The target was a GGDEF domain-containing protein from a Nitrosopumilaceae archaeon, and the sequence used may represent just one domain of it. The binding site lay along a helix and the strands beside it. The binder was a nanobody of 118 residues, numbered sequentially along its chain and not by an antibody scheme. All structures and effects on binding were computed, and none was measured.

Target sequence: MILFKLNFHKNYSDAGIDDKLISEFLTFSVSAFPPSSNFFRVNDNSIAIILAEKLLRDVLPTVKGICDQVGVKKVWLDGMVEDFNINCGLVQFPEMGDKSGELLEKVTKAMSKAVETGPNTSALYESLQL

Starting nanobody: QVQLVESGGGLVRPGGSLRLSCAASGSTSGIDSIGWYRQAPGKQRELVARITSDGTTKYADSVKGRFTISRDNAKNAVYLQMNSLKPEDTAVYYCNALVFSEGFNAYWGQGTQVTVSS

Here is the predicted structure of the unmutated complex.
């Protein structure tokens, strides 16, 4: 499971900005994932992706590429949003969990670790091997 | 569920024109946008053009002024008019739909080959 969090500041009061930004982000990113991928909106600014039969280490370069490209593209929604950036968490199914709630909790922890690193970053959920 | 069927691909000489069609069927009421992507041999699949349900369009820089995306709501169809075709436009062209259903789902067609060669 991959969880993208879309971070931004609105320049305008528009109730549909979150939906429009998600649409623009997916227009940009959807072709980077296999056609069999399942996409889910988790909340107003987060999208989960489930990839069948993929190892997360093989998907990491794709996710990093998306984060880097967001960092290069300066204008989103024709300037209706500012400081657009993303953070991403990744969790391997079934090795890291087999329940939707458990996977979502773990991928959210990984995403939060990416947030601590800075904008346009990603992190794998690591089992406790500290 | 949404099914997408592409048509209109073929062989054309440089400077020629083609019109691609994408017919959507199934649960089409939730479609947020339909777009065209292309994949040349050894390349990643890239955005060509996209049209939203409200008629807003977006184009890749490489096709602006040459390609036009349009829609026919009565037929649940989206069209890509490709003019002034170049050898660099040679690719498999894929239709993609982004659909609202408690979130976003992405659907792909099987693709149609476009070959631009002298």
């Amino acid at each position: 499971m991959i969880l993208f969090k879309l971070n931004f500041h609105k320049n305008y009061s528009d109730a549909g900005i979150d939906d429009k930004l998600i649409s623009e982000f997916l227009t940009f990113s959807v072709s980077a994932f296999p056609p069999s991928s399942n996409f889910f909106r988790v909340n107003d600014n987060s999208i989960a992706i489930i990839l069948a039969e993929k190892l997360l280490r093989d998907v990491l370069p794709t996710v990093k590429g998306i984060c880097d490209q967001v960092g290069v593209k300066k204008v989103w929604l024709d300037g209706m949003v500012e400081d657009f950036n993303i953070n991403c968490g990744l969790v391997q199914f079934p090795e890291m969990g087999d329940k939707s709630g458990e996977l979502l909790e773990k991928v959210t922890k990984a995403m939060s670790k990416a947030v601590e690193t800075g904008p346009n970053t990603s992190a794998l959920y690591e089992s406790l091997q500290l | 569920q949404v099914q997408l069927v592409e048509s209109g691909g073929g062989l054309v000489r440089p400077g020629g024109s083609l019109r691609l069609s994408c017919a959507a069927s199934g649960s089409t009421s939730g479609i947020d946008s339909i777009g065209w992507y292309r994949q040349a041999p050894g390349k990643q699949r890239e955005l060509v053009a996209r049209i939203t349900s409200d008629g807003t369009t977006k184009y890749a820089d490489s096709v602006k002024g040459r390609f036009t995306i349009s829609r026919d709501n009565a037929k649940n169809a989206v069209y890509l008019q490709m003019n002034s075709l170049k050898p660099e436009d040679t690719a498999v062209y894929y239709c993609n739909a982004l659909v609202f259903s408690e979130g976003f789902n992405a659907y792909w067609g099987q693709g149609t080959q476009v070959t631009v060669s002298s």

The target's helix offered a mixed surface: acidic D19 and E24, polar S23, T27 and S31, and hydrophobic I22, L26 and V30. The strands contributed F39, F40, R41 and I47, while P35 and K73 sat in loops.

In the starting model, the nanobody's CDR3 laid L98 and F104 against the target's L26, and A106 against F39. D32 in CDR1 formed a hydrogen bond to S23, and R50 in CDR2 formed one to T27. The framework took part too, with Y37, R45, L47 and W108 covering the target's T27, V30, S31 and P35. This design served as the first lead, and each candidate was made from the current lead and compared with it.

## Candidate 1: F104W

With F104W in CDR3, predicted binding was far weaker. The original phenylalanine had rested on the target's L26, but the tryptophan variant could not be placed on the target with confidence, so it had no reliable contacts to read. Tryptophan is also aromatic and largely hydrophobic, which suggested that its extra bulk was the difficulty. The lead kept F104.

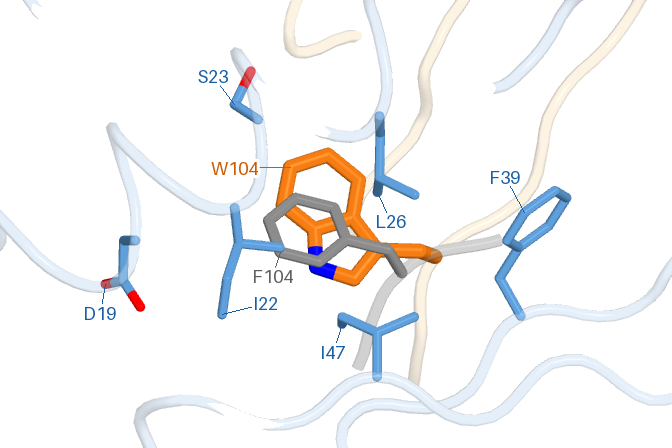
F104W is shown near target residues D19, I22, S23, L26, F39 and I47, with the old side chain in gray, the new one in orange and the target's residues in blue. Throughout, dashed lines are the polar contacts of just the one model drawn; some don't hold up in repeat predictions, and the text doesn't count them.

## Candidate 2: G103N

G103N, one position earlier in CDR3, ranked about level with the current lead. Glycine had only grazed the target's R41, and asparagine made no lasting contact at all. Its amide could in principle form hydrogen bonds, but apparently found no partner on the target. The mutation was not kept.

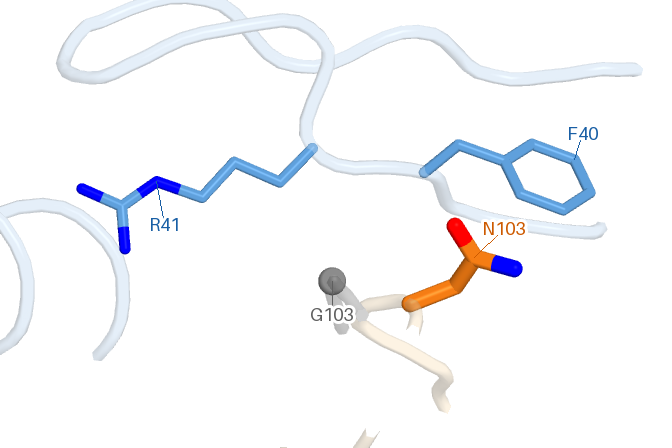
G103N is shown with the target's F40 and R41.

## Candidate 3: R50Y

The CDR2 mutation R50Y was expected to hurt badly. Arginine had both lain against the target's T27 and hydrogen-bonded to it, whereas the tyrosine variant gave no dependable model of the complex. A rigid ring probably could not reproduce the reach and bonding geometry of a long, flexible arginine. R50 stayed.

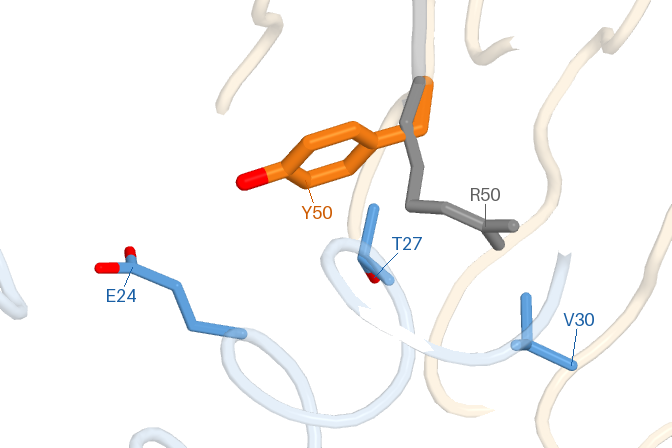
R50Y is shown beside target residues E24, T27 and V30.

## Candidate 4: L98E

Predicted affinity was much lower with L98E in CDR3. Leucine had made a hydrophobic contact with the target's L26, and with glutamate the position of the nanobody became uncertain. Burying a carboxylate against a hydrocarbon side chain strips away its water and offers no polar partner in return, a likely reason for the loss. The current lead was unchanged.

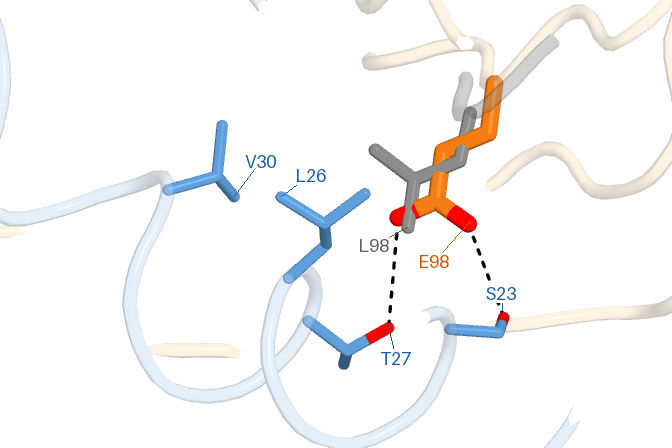
L98E is shown with the target's S23, L26, T27 and V30.

## Candidate 5: G103T

G103T left predicted binding essentially unchanged. Where glycine had brushed the target's R41, threonine settled against F40. A methyl-bearing side chain is a reasonable neighbour for an aromatic ring, but a new contact in a model need not bring a net gain, and this one did not. Glycine was retained.

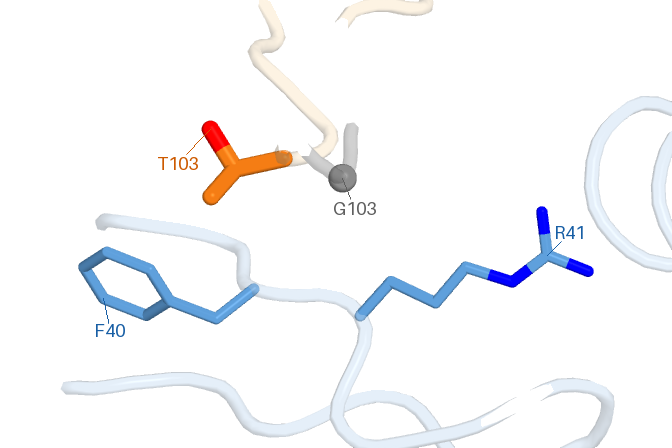
G103T is shown next to target residues F40 and R41.

## Candidate 6: E102A

E102A in CDR3 was expected neither to help nor to hurt. Neither glutamate nor alanine stayed in touch with the target. Since removing the charge and most of the side chain made so little difference, this position probably faced the solvent. The mutation was set aside.

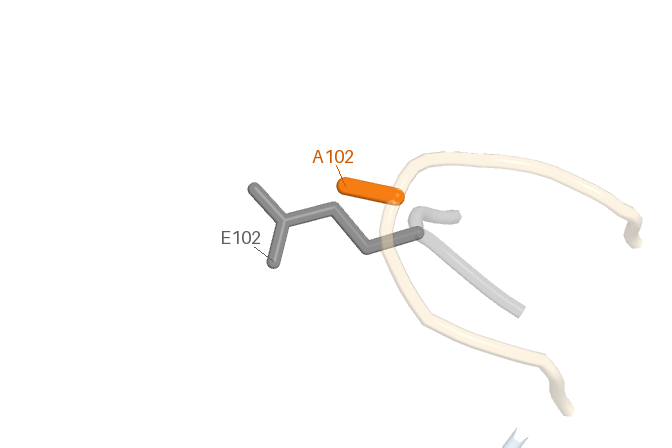
E102A is shown with no target residue close enough to be drawn.

## Candidate 7: E102D

At the same position, E102D ranked much as the current lead did. Unlike glutamate, the shorter aspartate made a glancing contact with the target's R41, though the opposite charges formed no salt bridge. The nanobody's F100 also came to rest on the target's D19. These shifts brought no clear benefit, and E102 remained.

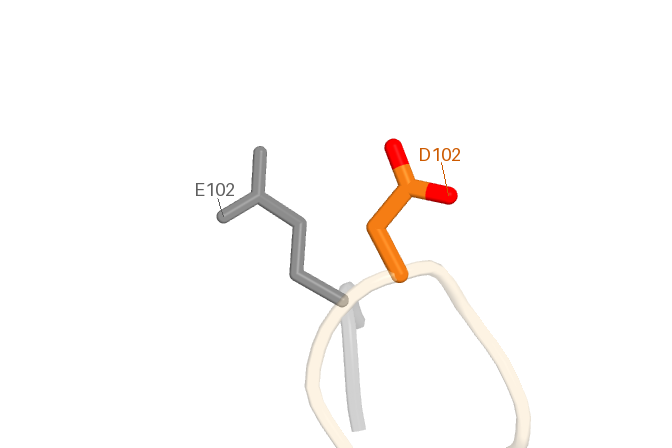
E102D is shown on its own, with no target residue within drawing range.

## Candidate 8: D32K

For D32K in CDR1, predicted binding was weaker. Aspartate had formed a hydrogen bond with the target's S23, and the lysine variant yielded no trustworthy placement. Lysine reversed the charge and replaced a short hydrogen-bond acceptor with a long donor, and either change might have been responsible. The nearby acidic D19 on the target evidently did not make up for it. The lead kept D32.

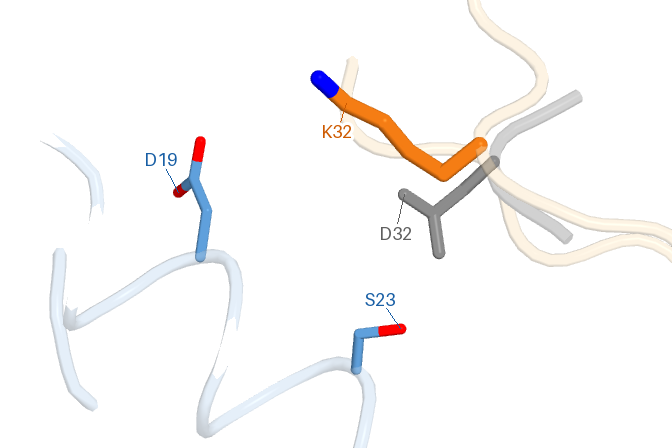
D32K is shown with the target's D19 and S23.

## Candidate 9: F104L

F104L in CDR3 ranked higher than the current lead. Phenylalanine had leaned on the target's L26. Leucine kept that contact and also reached F39 and I47 in the strands, while the nanobody's F100 gained a contact with the target's D19.

Leucine is smaller and more flexible than phenylalanine, and it seemed to fit better into the hydrophobic space between helix and strands. That reading also suited the poor result with tryptophan, the largest of these side chains. The F104L design became the current lead.

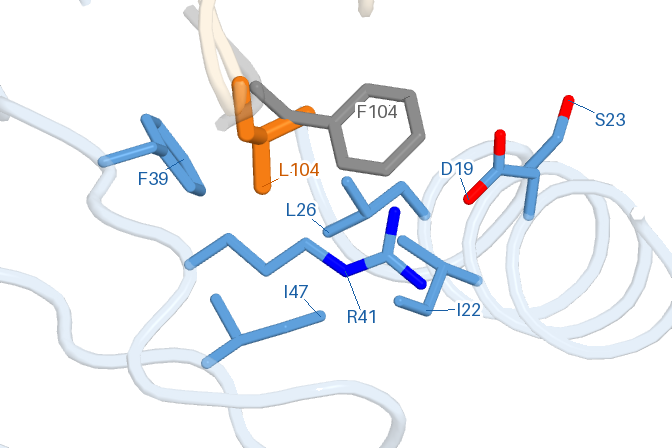
F104L is shown among target residues D19, I22, S23, L26, F39, R41 and I47.

## Candidate 10: L98I

Adding L98I to the new lead made no appreciable difference to predicted affinity. Isoleucine sat against the target's L26 just as leucine had. Taken with the glutamate result, this suggested that hydrophobic character mattered more here than where the side chain branched. L98 was kept.

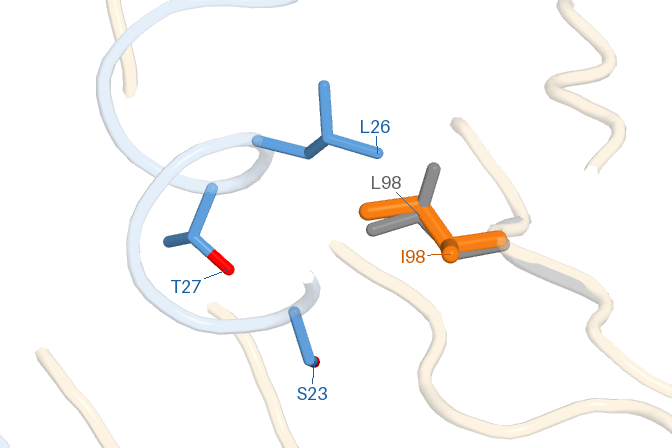
L98I is shown alongside the target's S23, L26 and T27.

## Candidate 11: S33F

The candidate carrying S33F in CDR1 ranked far lower. The nanobody's serine had only just reached the target's S23. Phenylalanine pressed against it, and the neighbouring D32 lost its hydrogen bond to that same residue. The ring probably crowded a small polar spot, trading a well-matched interaction for a poorly matched one. S33 stayed in place.

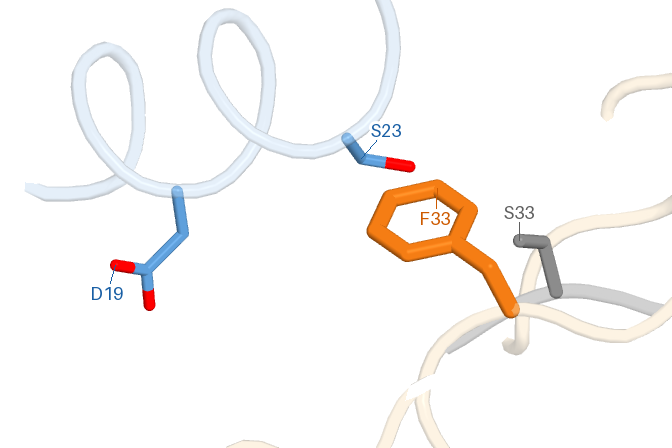
S33F is shown close to target residues D19 and S23.

## Candidate 12: F100I

Predicted binding was stronger with F100I in CDR3. Isoleucine covered the same target residues as phenylalanine had: D19, I22 and S23. The visible change came at the nanobody's L104, which left the target's L26 and picked up R41.

The contacts at position 100 did not themselves explain the gain. One possibility was that a more compact hydrophobic side chain still suited I22 while letting the loop settle toward the strands. The mutation was carried forward, making F104L+F100I the current lead.

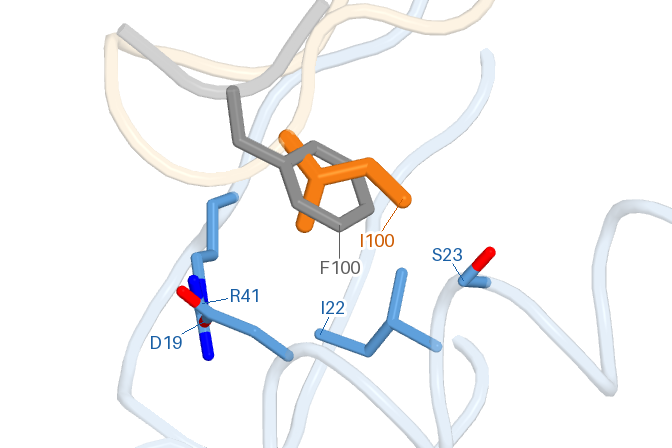
F100I is shown with the target's D19, I22, S23 and R41.

## Candidate 13: A106V

With A106V in CDR3, predicted affinity stayed about the same. Alanine had touched the target's F39, and valine touched both F39 and V30. This hydrophobic patch appeared to have room for a somewhat larger side chain, but filling it earned no clear advantage. The lead kept alanine.

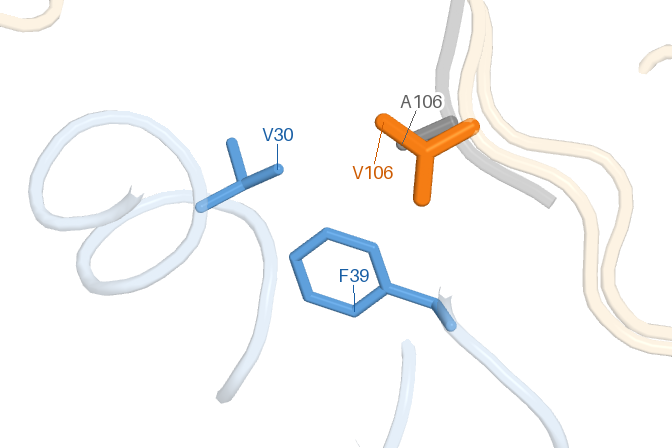
A106V is shown near target residues V30 and F39.

## Candidate 14: E102S

E102S ranked on a par with the current lead. Serine, like the glutamate it replaced, had no persistent contact with the target. Acidic, small nonpolar and small polar residues had now all behaved alike here, as would be expected of a position outside the interface. The mutation was not adopted.

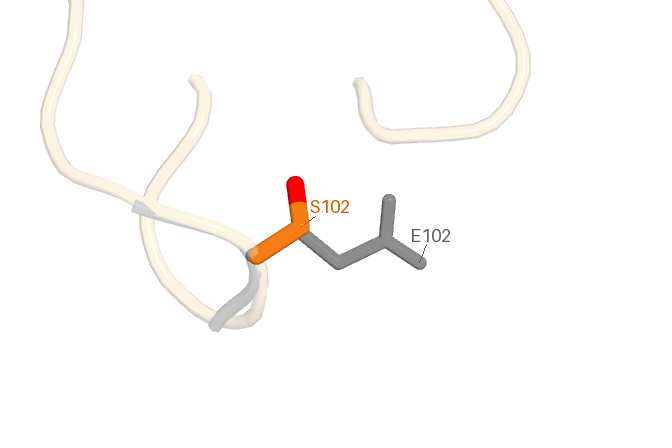
E102S is shown without target residues, as none lies near enough to be drawn.

## Candidate 15: R50I

R50I in CDR2 was expected to hurt. Isoleucine still lay against the target's T27 but could not supply arginine's hydrogen bond. Elsewhere, the nanobody's K58 moved away from the like charge of the target's K73 and formed a salt bridge with E24, and L104 returned to the target's L26. These changes looked favorable, so the lost hydrogen bond, or the loss of arginine's reach and charge, presumably outweighed them. R50 was retained.

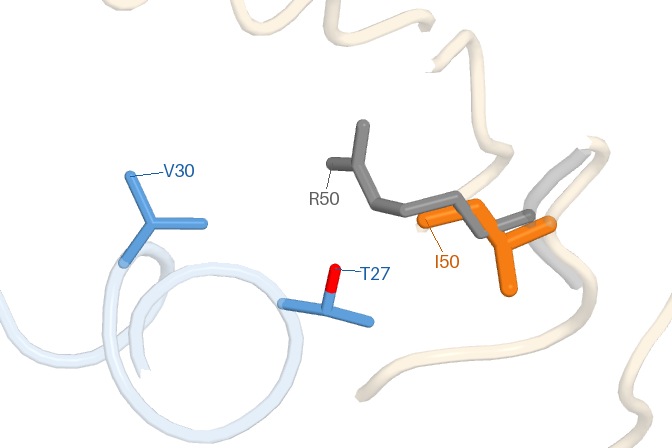
R50I is shown with the target's T27 and V30.

## Candidate 16: R50T

Predicted affinity was lower with R50T. Threonine touched the target's T27 but, despite its hydroxyl, did not replace the hydrogen bond, perhaps because it was too short. The nanobody's K58 again left K73 for a salt bridge with E24, and L104 again met L26. Aromatic, aliphatic and small polar replacements had all fallen short, which pointed to arginine's particular combination of length, charge and hydrogen bonding. The current lead stood.

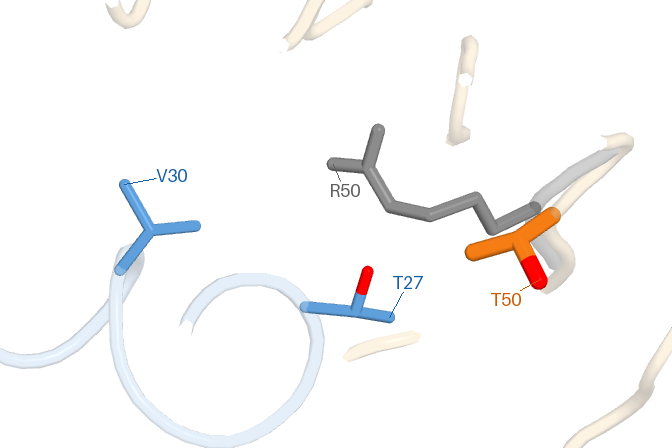
R50T is shown beside target residues T27 and V30.

## Candidate 17: N96S

N96S, at the base of CDR3, ranked lower. Asparagine had only skimmed the target's V30, and serine had no consistent contact with the target. So faint a contact hardly explained the drop. Asparagine may have helped to support the loop, but that remained a guess. N96 was kept.

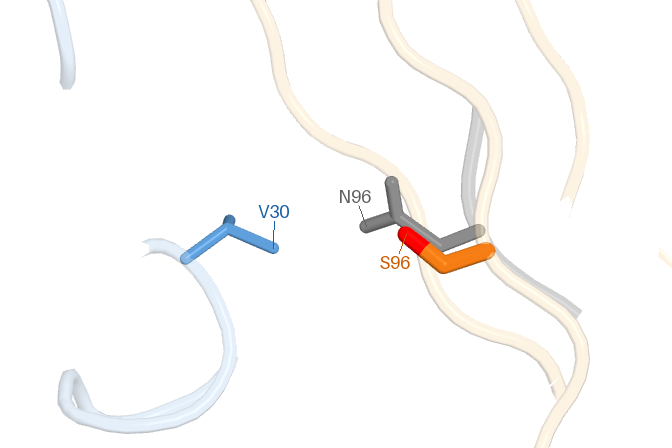
N96S is shown with the target's V30.

## The resulting design

The best design overall was F104L+F100I, which ranked far higher than the starting nanobody. Its predicted interface was of moderate confidence.

Final nanobody: QVQLVESGGGLVRPGGSLRLSCAASGSTSGIDSIGWYRQAPGKQRELVARITSDGTTKYADSVKGRFTISRDNAKNAVYLQMNSLKPEDTAVYYCNALVISEGLNAYWGQGTQVTVSS

In this model, I100 lay along the helix at the target's D19, I22 and S23, while L104 rested on F39, F40, R41 and I47 in the strands. The starting contacts of the framework, R50, L98 and A106 persisted, and K58 still sat near the target's K73. The hydrogen bond from D32 to the target's S23 was no longer among the contacts.

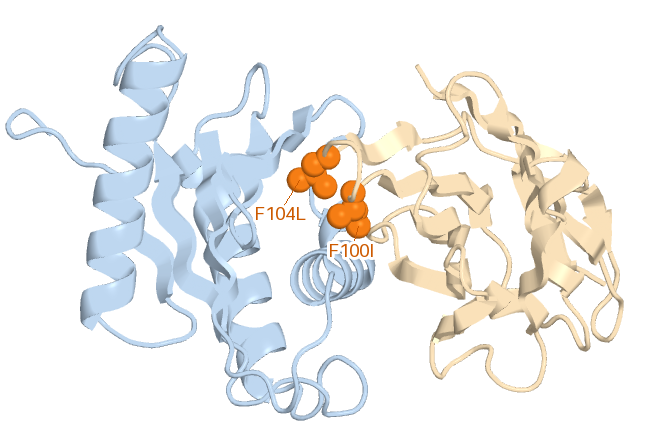
The whole final complex is shown with the target in pale blue, the nanobody in pale orange and the side chains that differ from the start as orange spheres.

## What this target wanted from a binder

The predictions favored medium-sized aliphatic side chains in CDR3: leucine or isoleucine at 98 against the target's L26, isoleucine at 100 along the helix, and leucine at 104 against the strands. Alanine or valine served equally at 106, next to the target's F39.

They also favored arginine at 50, hydrogen-bonded to the target's T27, along with the original D32, S33 and N96. In the framework, Y37 and R45 made hydrogen bonds at the target's T27 and S31, and L47 and W108 added nonpolar contact, although none of these was tested by mutation. Positions 102 and 103 tolerated every replacement tried and gained nothing from them.

The changes to avoid, by these predictions, were a large ring at 33 or 104, a negative charge at 98, lysine at 32, serine at 96 and the replacements tried for R50. Extra contacts alone did not reliably raise predicted affinity, and both gains came from exchanging a phenylalanine for a smaller hydrophobic side chain.